Mutating a minibinder against dephospho-CoA kinase

The target is GTP-dependent dephospho-CoA kinase from Ignisphaera aggregans: MSITIYEMPPIFREALSKPYLYFPHGTLLLTGPREAVAYVLRSLYYTELYNMVVVGDYVCETFVRYIGIPRLCIVDGKTLRHLGTDFVREFKRKFEHVEICKNPPGYISKACQESIYRCFKEGVKSLILVYGEEDLLALASLITIPHGYVVYGIPSLGVAVSDVPSLKICVTNIFSHFKPIQTNGISGVDSY

The starting binder has 64 residues: SFEEQLELQDSFKRDVVIHDSNGNVLDPEEAFDKIAQFKLDNGEIDEDQKEELKERFKKLFRLR

Predicted complex (target, then binder):
């Protein structure tokens, strides 16, 4: 059975590692101590929690601990597992719906894009557990959801919040350069 | 004390830096004004709703 994945062009690697510098209009970056950032985020977006897609274990944990349960969390589970099995069990229990998708590093899989669409459209608090890497699924979320915000971590720096309507033209243009590939399996994620 | 707890909260908030996509540093009220302006520009709210959101933000953030 054929599976569609979308390969990121190498030219975008730098830009997509620091989207707060390269996205025109619509992205805010917050830096500082975790709880302080959480408080400021909660205050800035106090009406928007159920219009947020939050991507990354650390940021999703921050939301669950200090802000509230967003409409959609997307995690690979690697960092969350270091917090212990009891925490992981309670974390999953916060969500009414859980899906799994496979996403190889450096790609956006069509399956994960479809999971994002389905979870956001359904409107219940949802968790997507990614086998592989979730890095590019912040971009996939910006492309896929019709409104709201995507929240994601910038390693060693802080938390970025991107306004979906403001960025739609930009992110659609970026994604138009991704190369669609048909494959029989997703390397590095097949064995679990 | 109550007053020491309030001062600690205010100090805690000052440890957060907010940047826009141009690299400008914003205080929280400026950041909220941009968020609300995006909603106005996108047709999600009107001007009266923008002002209402701004007043509610000030109460939630406990600005002084």
């Amino acid at each position: 059975m054929s599976i569609t994945i979308y390969e990121m062009p190498p030219i975008f690697r730098e830009a997509l590692s620091k989207p707060y510098l390269y996205f025109p209009h619509g992205t805010l970056l917050l830096t500082g101590p975790r709880e302080a950032v959480a408080y400021v985020l909660r205050s800035l977006y106090y009406t928007e929690l159920y219009n947020m897609v939050v991507v990354g274990d650390y940021v999703c944990e921050t939301f669950v601990r200090y802000i509230g349960i967003p409409r959609l969390c997307i995690v690979d589970g690697k960092t969350l597992r270091h917090l212990g099995t009891d925490f992981v069990r309670e974390f999953k229990r916060k969500f009414e719906h859980v899906e799994i998708c496979k996403n190889p590093p450096g790609y956006i899989s069509k399956a994960c894009q479809e999971s994002i669409y389905r979870c956001f459209k359904e409107g219940v608090k949802s968790l997507i557990l990614v086998y592989g890497e979730e890095d590019l699924l912040a971009l996939a979320s910006l492309i896929t959801i019709p409104h709201g915000y995507v929240v994601y971590g910038i390693p060693s720096l802080g938390v970025a919040v991107s306004d979906v309507p403001s960025l739609k033209i930009c992110v659609t243009n970026i994604f138009s350069h991704f190369k669609p590939i048909q494959t029989n399996g997703i390397s590095g994620v097949d064995s679990y | 004390s109550f007053e020491e707890q309030l001062e600690l909260q205010d100090s805690f908030k000052r440890d957060v830096v907010i940047h826009d996509s141009n690299g400008n540093v914003l205080d929280p009220e400026e950041a909220f004004d941009k968020i609300a302006q995006f909603k106005l520009d996108n047709g999600e709210i009107d001007e009266d709703q923008k002002e209402e959101l701004k007043e509610r933000f000030k109460k939630l953030f406990r600005l002084r």

The site includes a target strand, T27 to T31, and a helical face bearing A36, Y39, V40 and L44, with Y46 and E48 just beyond. The binder brings a strand and three helices to it. All structures and effects described here are a model's predictions, unverified by experiment. Each variant mutates the parent sequence, the best binder so far.

Problem: Do D to Q at position 15, V to M at 16 and D to S at 20 make the binder stickier?

Solution: No, it is predicted to be far less sticky. In the parent's loops, V16 nestles among target L30, A36, V37 and V40, while D20 makes little contact; helical D15 rests on target P33. The variant cannot be placed reliably. Methionine may crowd the valine's niche, but no mutation is tested alone.

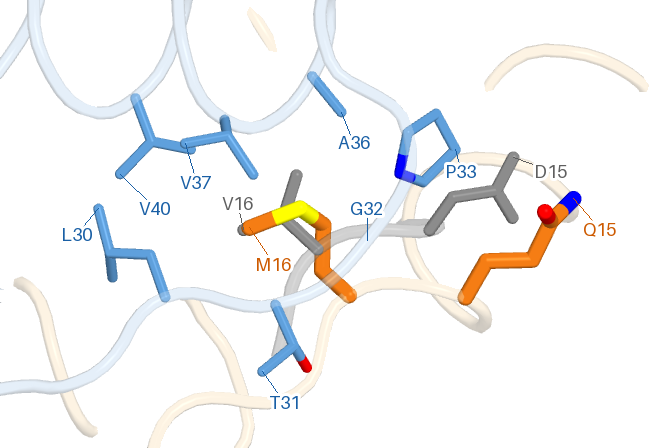
V to M at 16 and D to Q at 15 near target L30, P33, A36 and V40, with old side chains gray, new ones orange and target residues blue. In every panel, a dashed line is a polar contact in that particular model; some don't hold up in repeat predictions, and the text doesn't count them.

Problem: Is F to Y at position 12 favourable or unfavourable for binding?

Solution: Neither; it looks neutral in the model. Both rings lie against target E35 and A36 from the first helix. Tyrosine adds a hydrogen bond to E35, which may merely replace bonds to water. The parent stays.

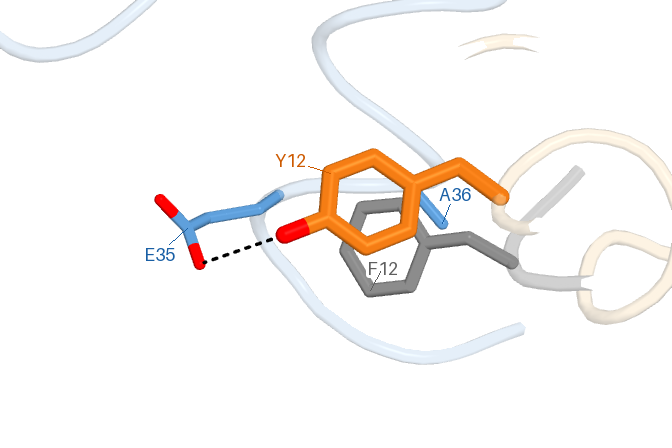
F to Y at 12, beside target E35 and A36.

Problem: Up, down or flat: where does F to R at position 32 take binding?

Solution: Down, by prediction. From the second helix, phenylalanine covers target L44 and Y46, whereas arginine only grazes L44. Binder R56 and F61 also lose contacts. A charged side chain seems a poor cover for this hydrophobic patch.

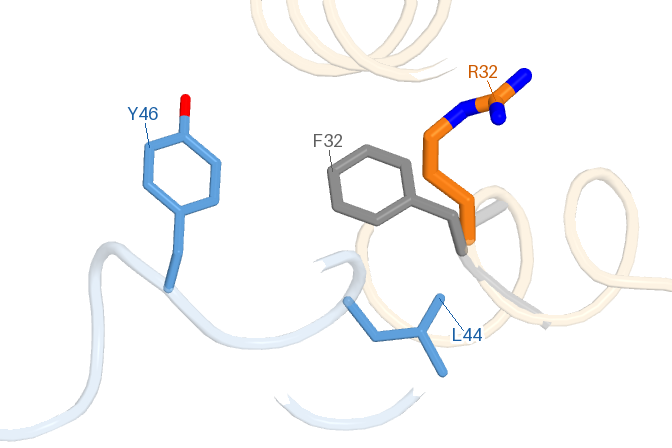
F to R at 32, beside target L44 and Y46.

Problem: Do Q to K at position 9, V to T at 17 and F to N at 38 make the binder stickier?

Solution: Yes, it is predicted to be stickier. K9, in the first helix, reaches target Y39 where glutamine had no steady partner, and binder F12 now meets Y39 too. T17 keeps the backbone hydrogen bond to target T31. N38 gives up most of phenylalanine's packing on target H25, G26 and D163, though it may suit these fairly polar surroundings. The credit cannot be divided, and all three enter the parent sequence.

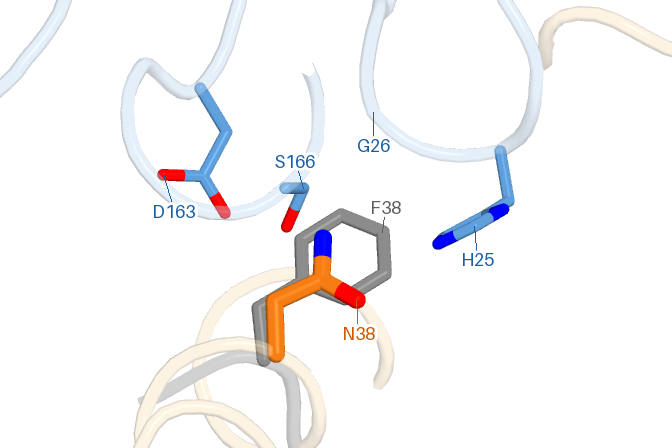
F to N at 38, with target H25, G26, D163 and S166.

Problem: Are D to F at position 15, H to M at 19 and K to N at 39 together favourable or unfavourable?

Solution: Unfavourable, the model suggests. F15 still rests on target P33, and M19 keeps the backbone bond to target L29. In the second helix, N39 trades lysine's salt bridge with target E48 for a hydrogen bond to target Y149, and binder F32 slips off target L44 and Y46. Either loss could contribute.

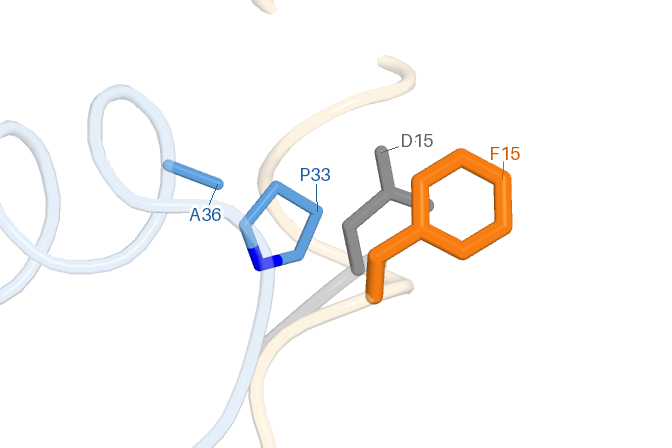
D to F at 15, near target P33 and A36.

Problem: Does K to I at position 39 send binding up, down or nowhere?

Solution: Far down, as computed. Lysine lies along target E48 and pairs with its charge; with isoleucine, the model finds no convincing binding arrangement. Isoleucine offers neither a charge nor the hydrogen bond asparagine made, so this position probably needs a polar tip.

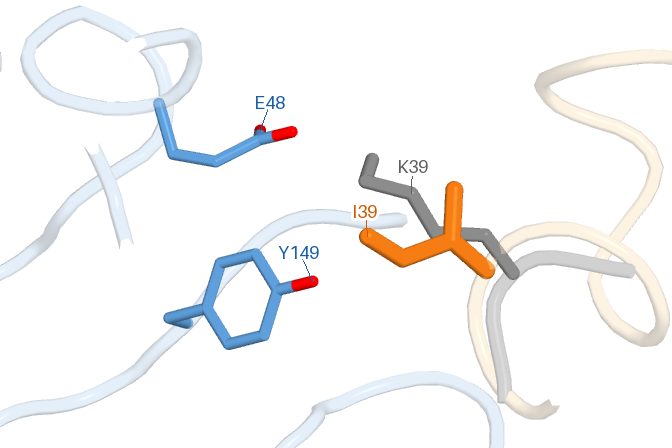
K to I at 39, overlaid on the parent's pose, with target E48 and Y149.

Problem: Does I to Q at position 35 make the binder stickier?

Solution: No, it is expected to be far less sticky. Isoleucine in the second helix fits against target L28, L44 and Y45. Glutamine hydrogen-bonds to Y45 but leaves both leucines, and binder F32 and N42 lose packing too. The new bond apparently cannot repay the lost hydrophobic contact.

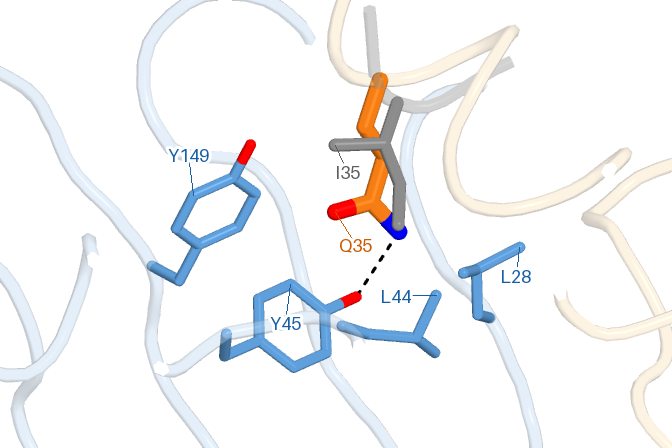
I to Q at 35, with target L28, L44, Y45 and Y149.

Problem: Are V to Q at position 16, N to S at 38 and F to W at 61 together favourable or unfavourable?

Solution: Strongly unfavourable, by prediction. Of valine's hydrophobic niche, Q16 keeps only target A36, and binder K9 and F12 lose packing. Yet S38 hydrogen-bonds to target D163, and W61, in the third helix, adds contact with target V40. Losing valine is a plausible cause, though it is not isolated.

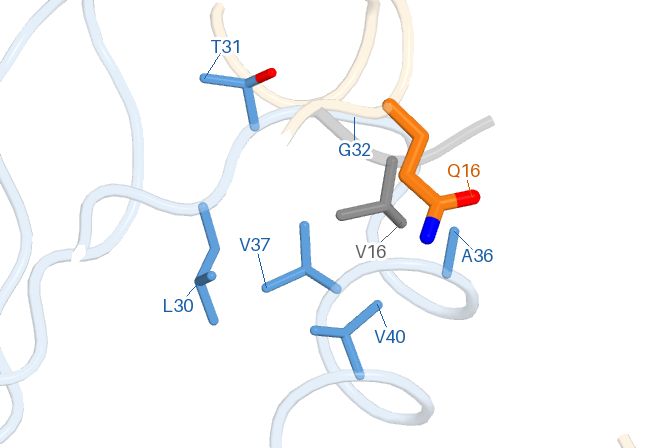
V to Q at 16, among target L30, A36, V37 and V40.

Problem: Up, down or flat: what do S to L at position 21, N to K at 38 and K to Y at 39 do to binding?

Solution: Predicted binding goes far down. The parent's loop residue S21 makes a backbone bond to target T27, N38 touches the target only lightly, and K39 pairs with target E48. The variant has no dependable pose to inspect. Removing K39 fits the earlier losses, but the other mutations may share the blame.

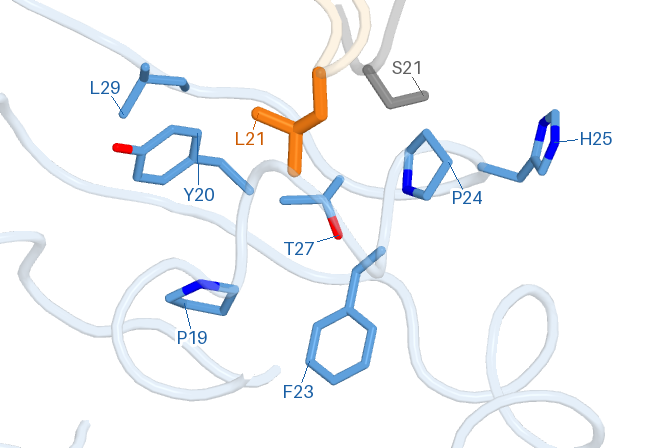
S to L at 21, near target P24, H25 and T27.

Problem: Does P to F at position 28 make the binder stickier?

Solution: Yes, stickier in the model. Proline, early in the second helix, hardly reaches target L44, while phenylalanine spreads over target V40, S43 and L44. The third helix rearranges its contacts, with binder F57 meeting target Y46 as L53 and R56 let go. Covering more hydrophobic surface likely explains the gain, and F28 joins the parent sequence.

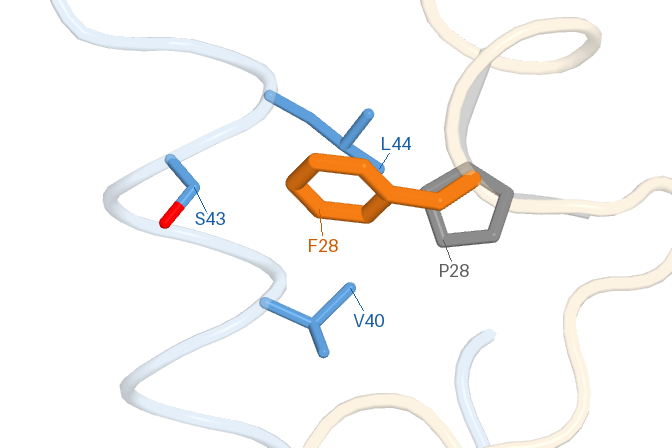
P to F at 28, against target V40, S43 and L44.

Problem: Is N to Q at position 22 favourable or unfavourable?

Solution: Neither; the prediction is about level. This loop asparagine just brushes target P24, and the longer glutamine hydrogen-bonds to its backbone. Such a bond at the rim may be worth little, and the parent stays.

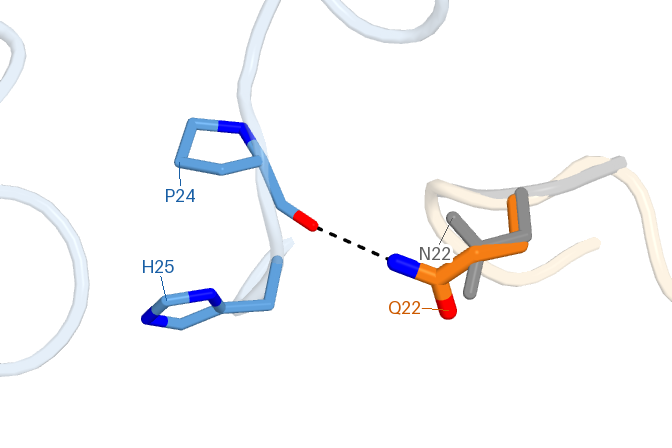
N to Q at 22, near target P24 and H25.

Problem: Do T to I at position 17, A to G at 31 and F to R at 32 move binding up, down or nowhere?

Solution: Down, as modelled. I17 preserves the strand's bond to target T31. G31 loses alanine's packing on target L44, R32 gives up the ring's hold on L44 and Y46, and binder F57 also leaves L44. Uncovering that leucine is a likely cost.

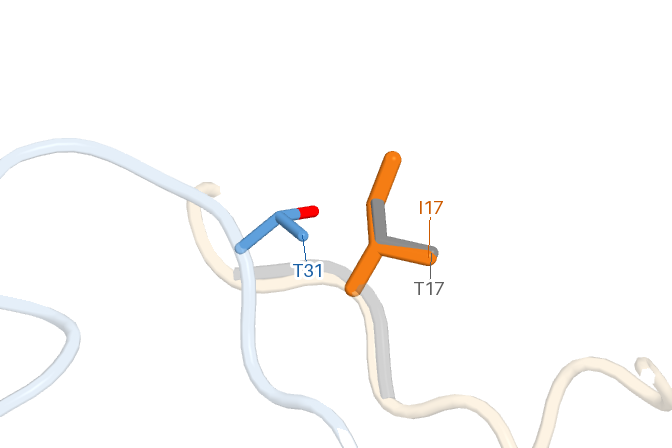
T to I at 17, beside target T31.

Problem: Does F to R at position 32 alone make the current parent stickier?

Solution: No, it is predicted to be less sticky. Arginine again skims target L44 and misses Y46. This mutation is thus enough to cause a loss, even with binder F28 covering L44.

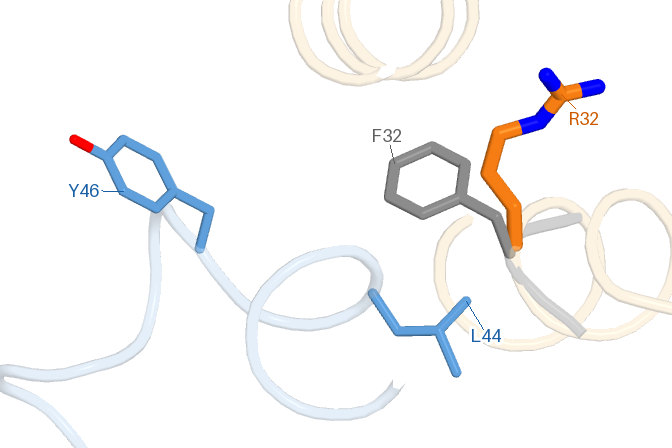
F to R at 32, with target L44 and Y46.

Problem: Is H to K at position 19 favourable or unfavourable?

Solution: Neither, according to the model. Both residues bond to target L29 through the strand's backbone, which probably explains the tolerance, although binder I18 loses touch with target L28. The parent keeps histidine.

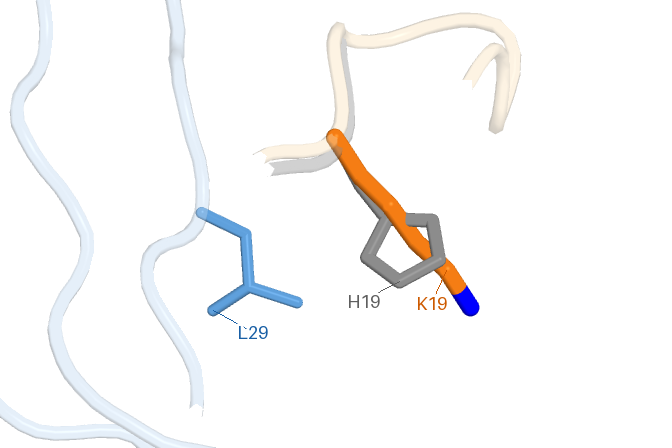
H to K at 19, beside target L29.

Problem: Up, down or flat: how does A to M at position 31 affect binding?

Solution: Flat, by prediction. Methionine contacts target L44 just as alanine does. Binder F61 gains target Y39 and V40, but binder F28 loses target S43 and L44, so the extra bulk seems only to redistribute packing. Alanine stays.

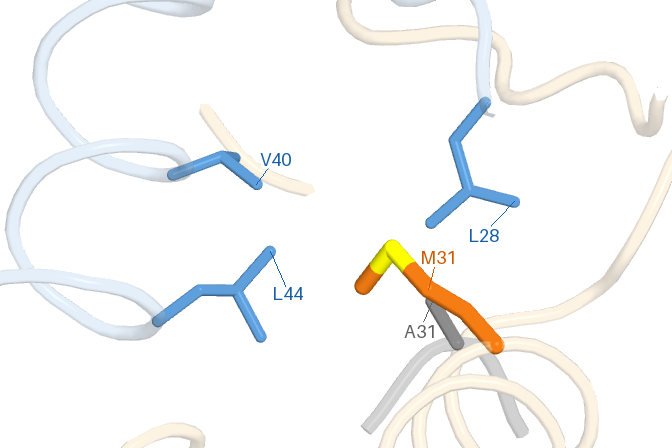
A to M at 31, with target L28, V40 and L44.

Problem: Does N to F at position 22 make the binder stickier?

Solution: No, it is expected to be about equally sticky. Asparagine scarcely meets target P24, and phenylalanine finds no lasting partner. As with glutamine, this loop position appears to matter little, and the parent stays.

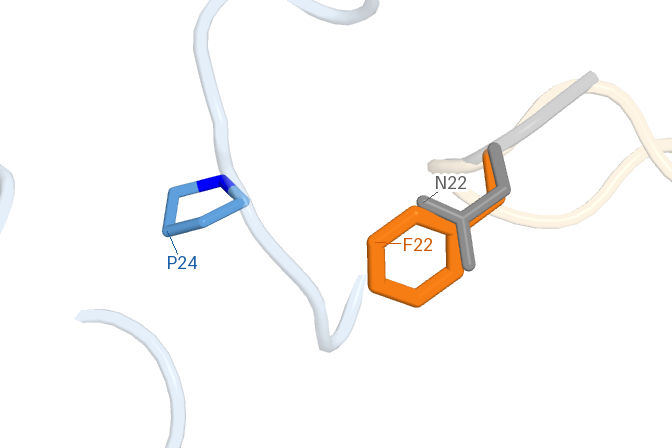
N to F at 22, near target P24.

The best design carries K9, T17, F28 and N38, and is predicted to bind better than the start, with a confidently modelled interface: SFEEQLELKDSFKRDVTIHDSNGNVLDFEEAFDKIAQNKLDNGEIDEDQKEELKERFKKLFRLR

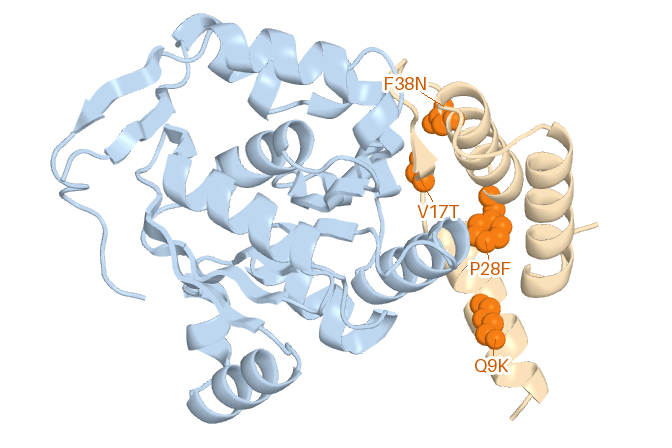
The final complex, with the target pale blue, the binder pale orange and mutated side chains as orange spheres.

The predictions favour hydrophobic cover around target L44: aromatic rings at binder positions 28 and 32, and isoleucine at 35. They favour lysine at 39, opposite target E48. Valine at 16 looks worth keeping against target L30, A36, V37 and V40, though it is only replaced alongside other mutations. Likewise, K9, T17 and N38 are supported only as a set.

Binder positions 17, 19 and 21 pair with the target strand through the backbone, and 19 accepts lysine as readily as histidine. Tyrosine at 12, methionine at 31 and either substitution at 22 make little predicted difference. The predictions argue against arginine at 32, glutamine at 35, removing the charge at 39, and trading hydrophobic packing for an extra hydrogen bond.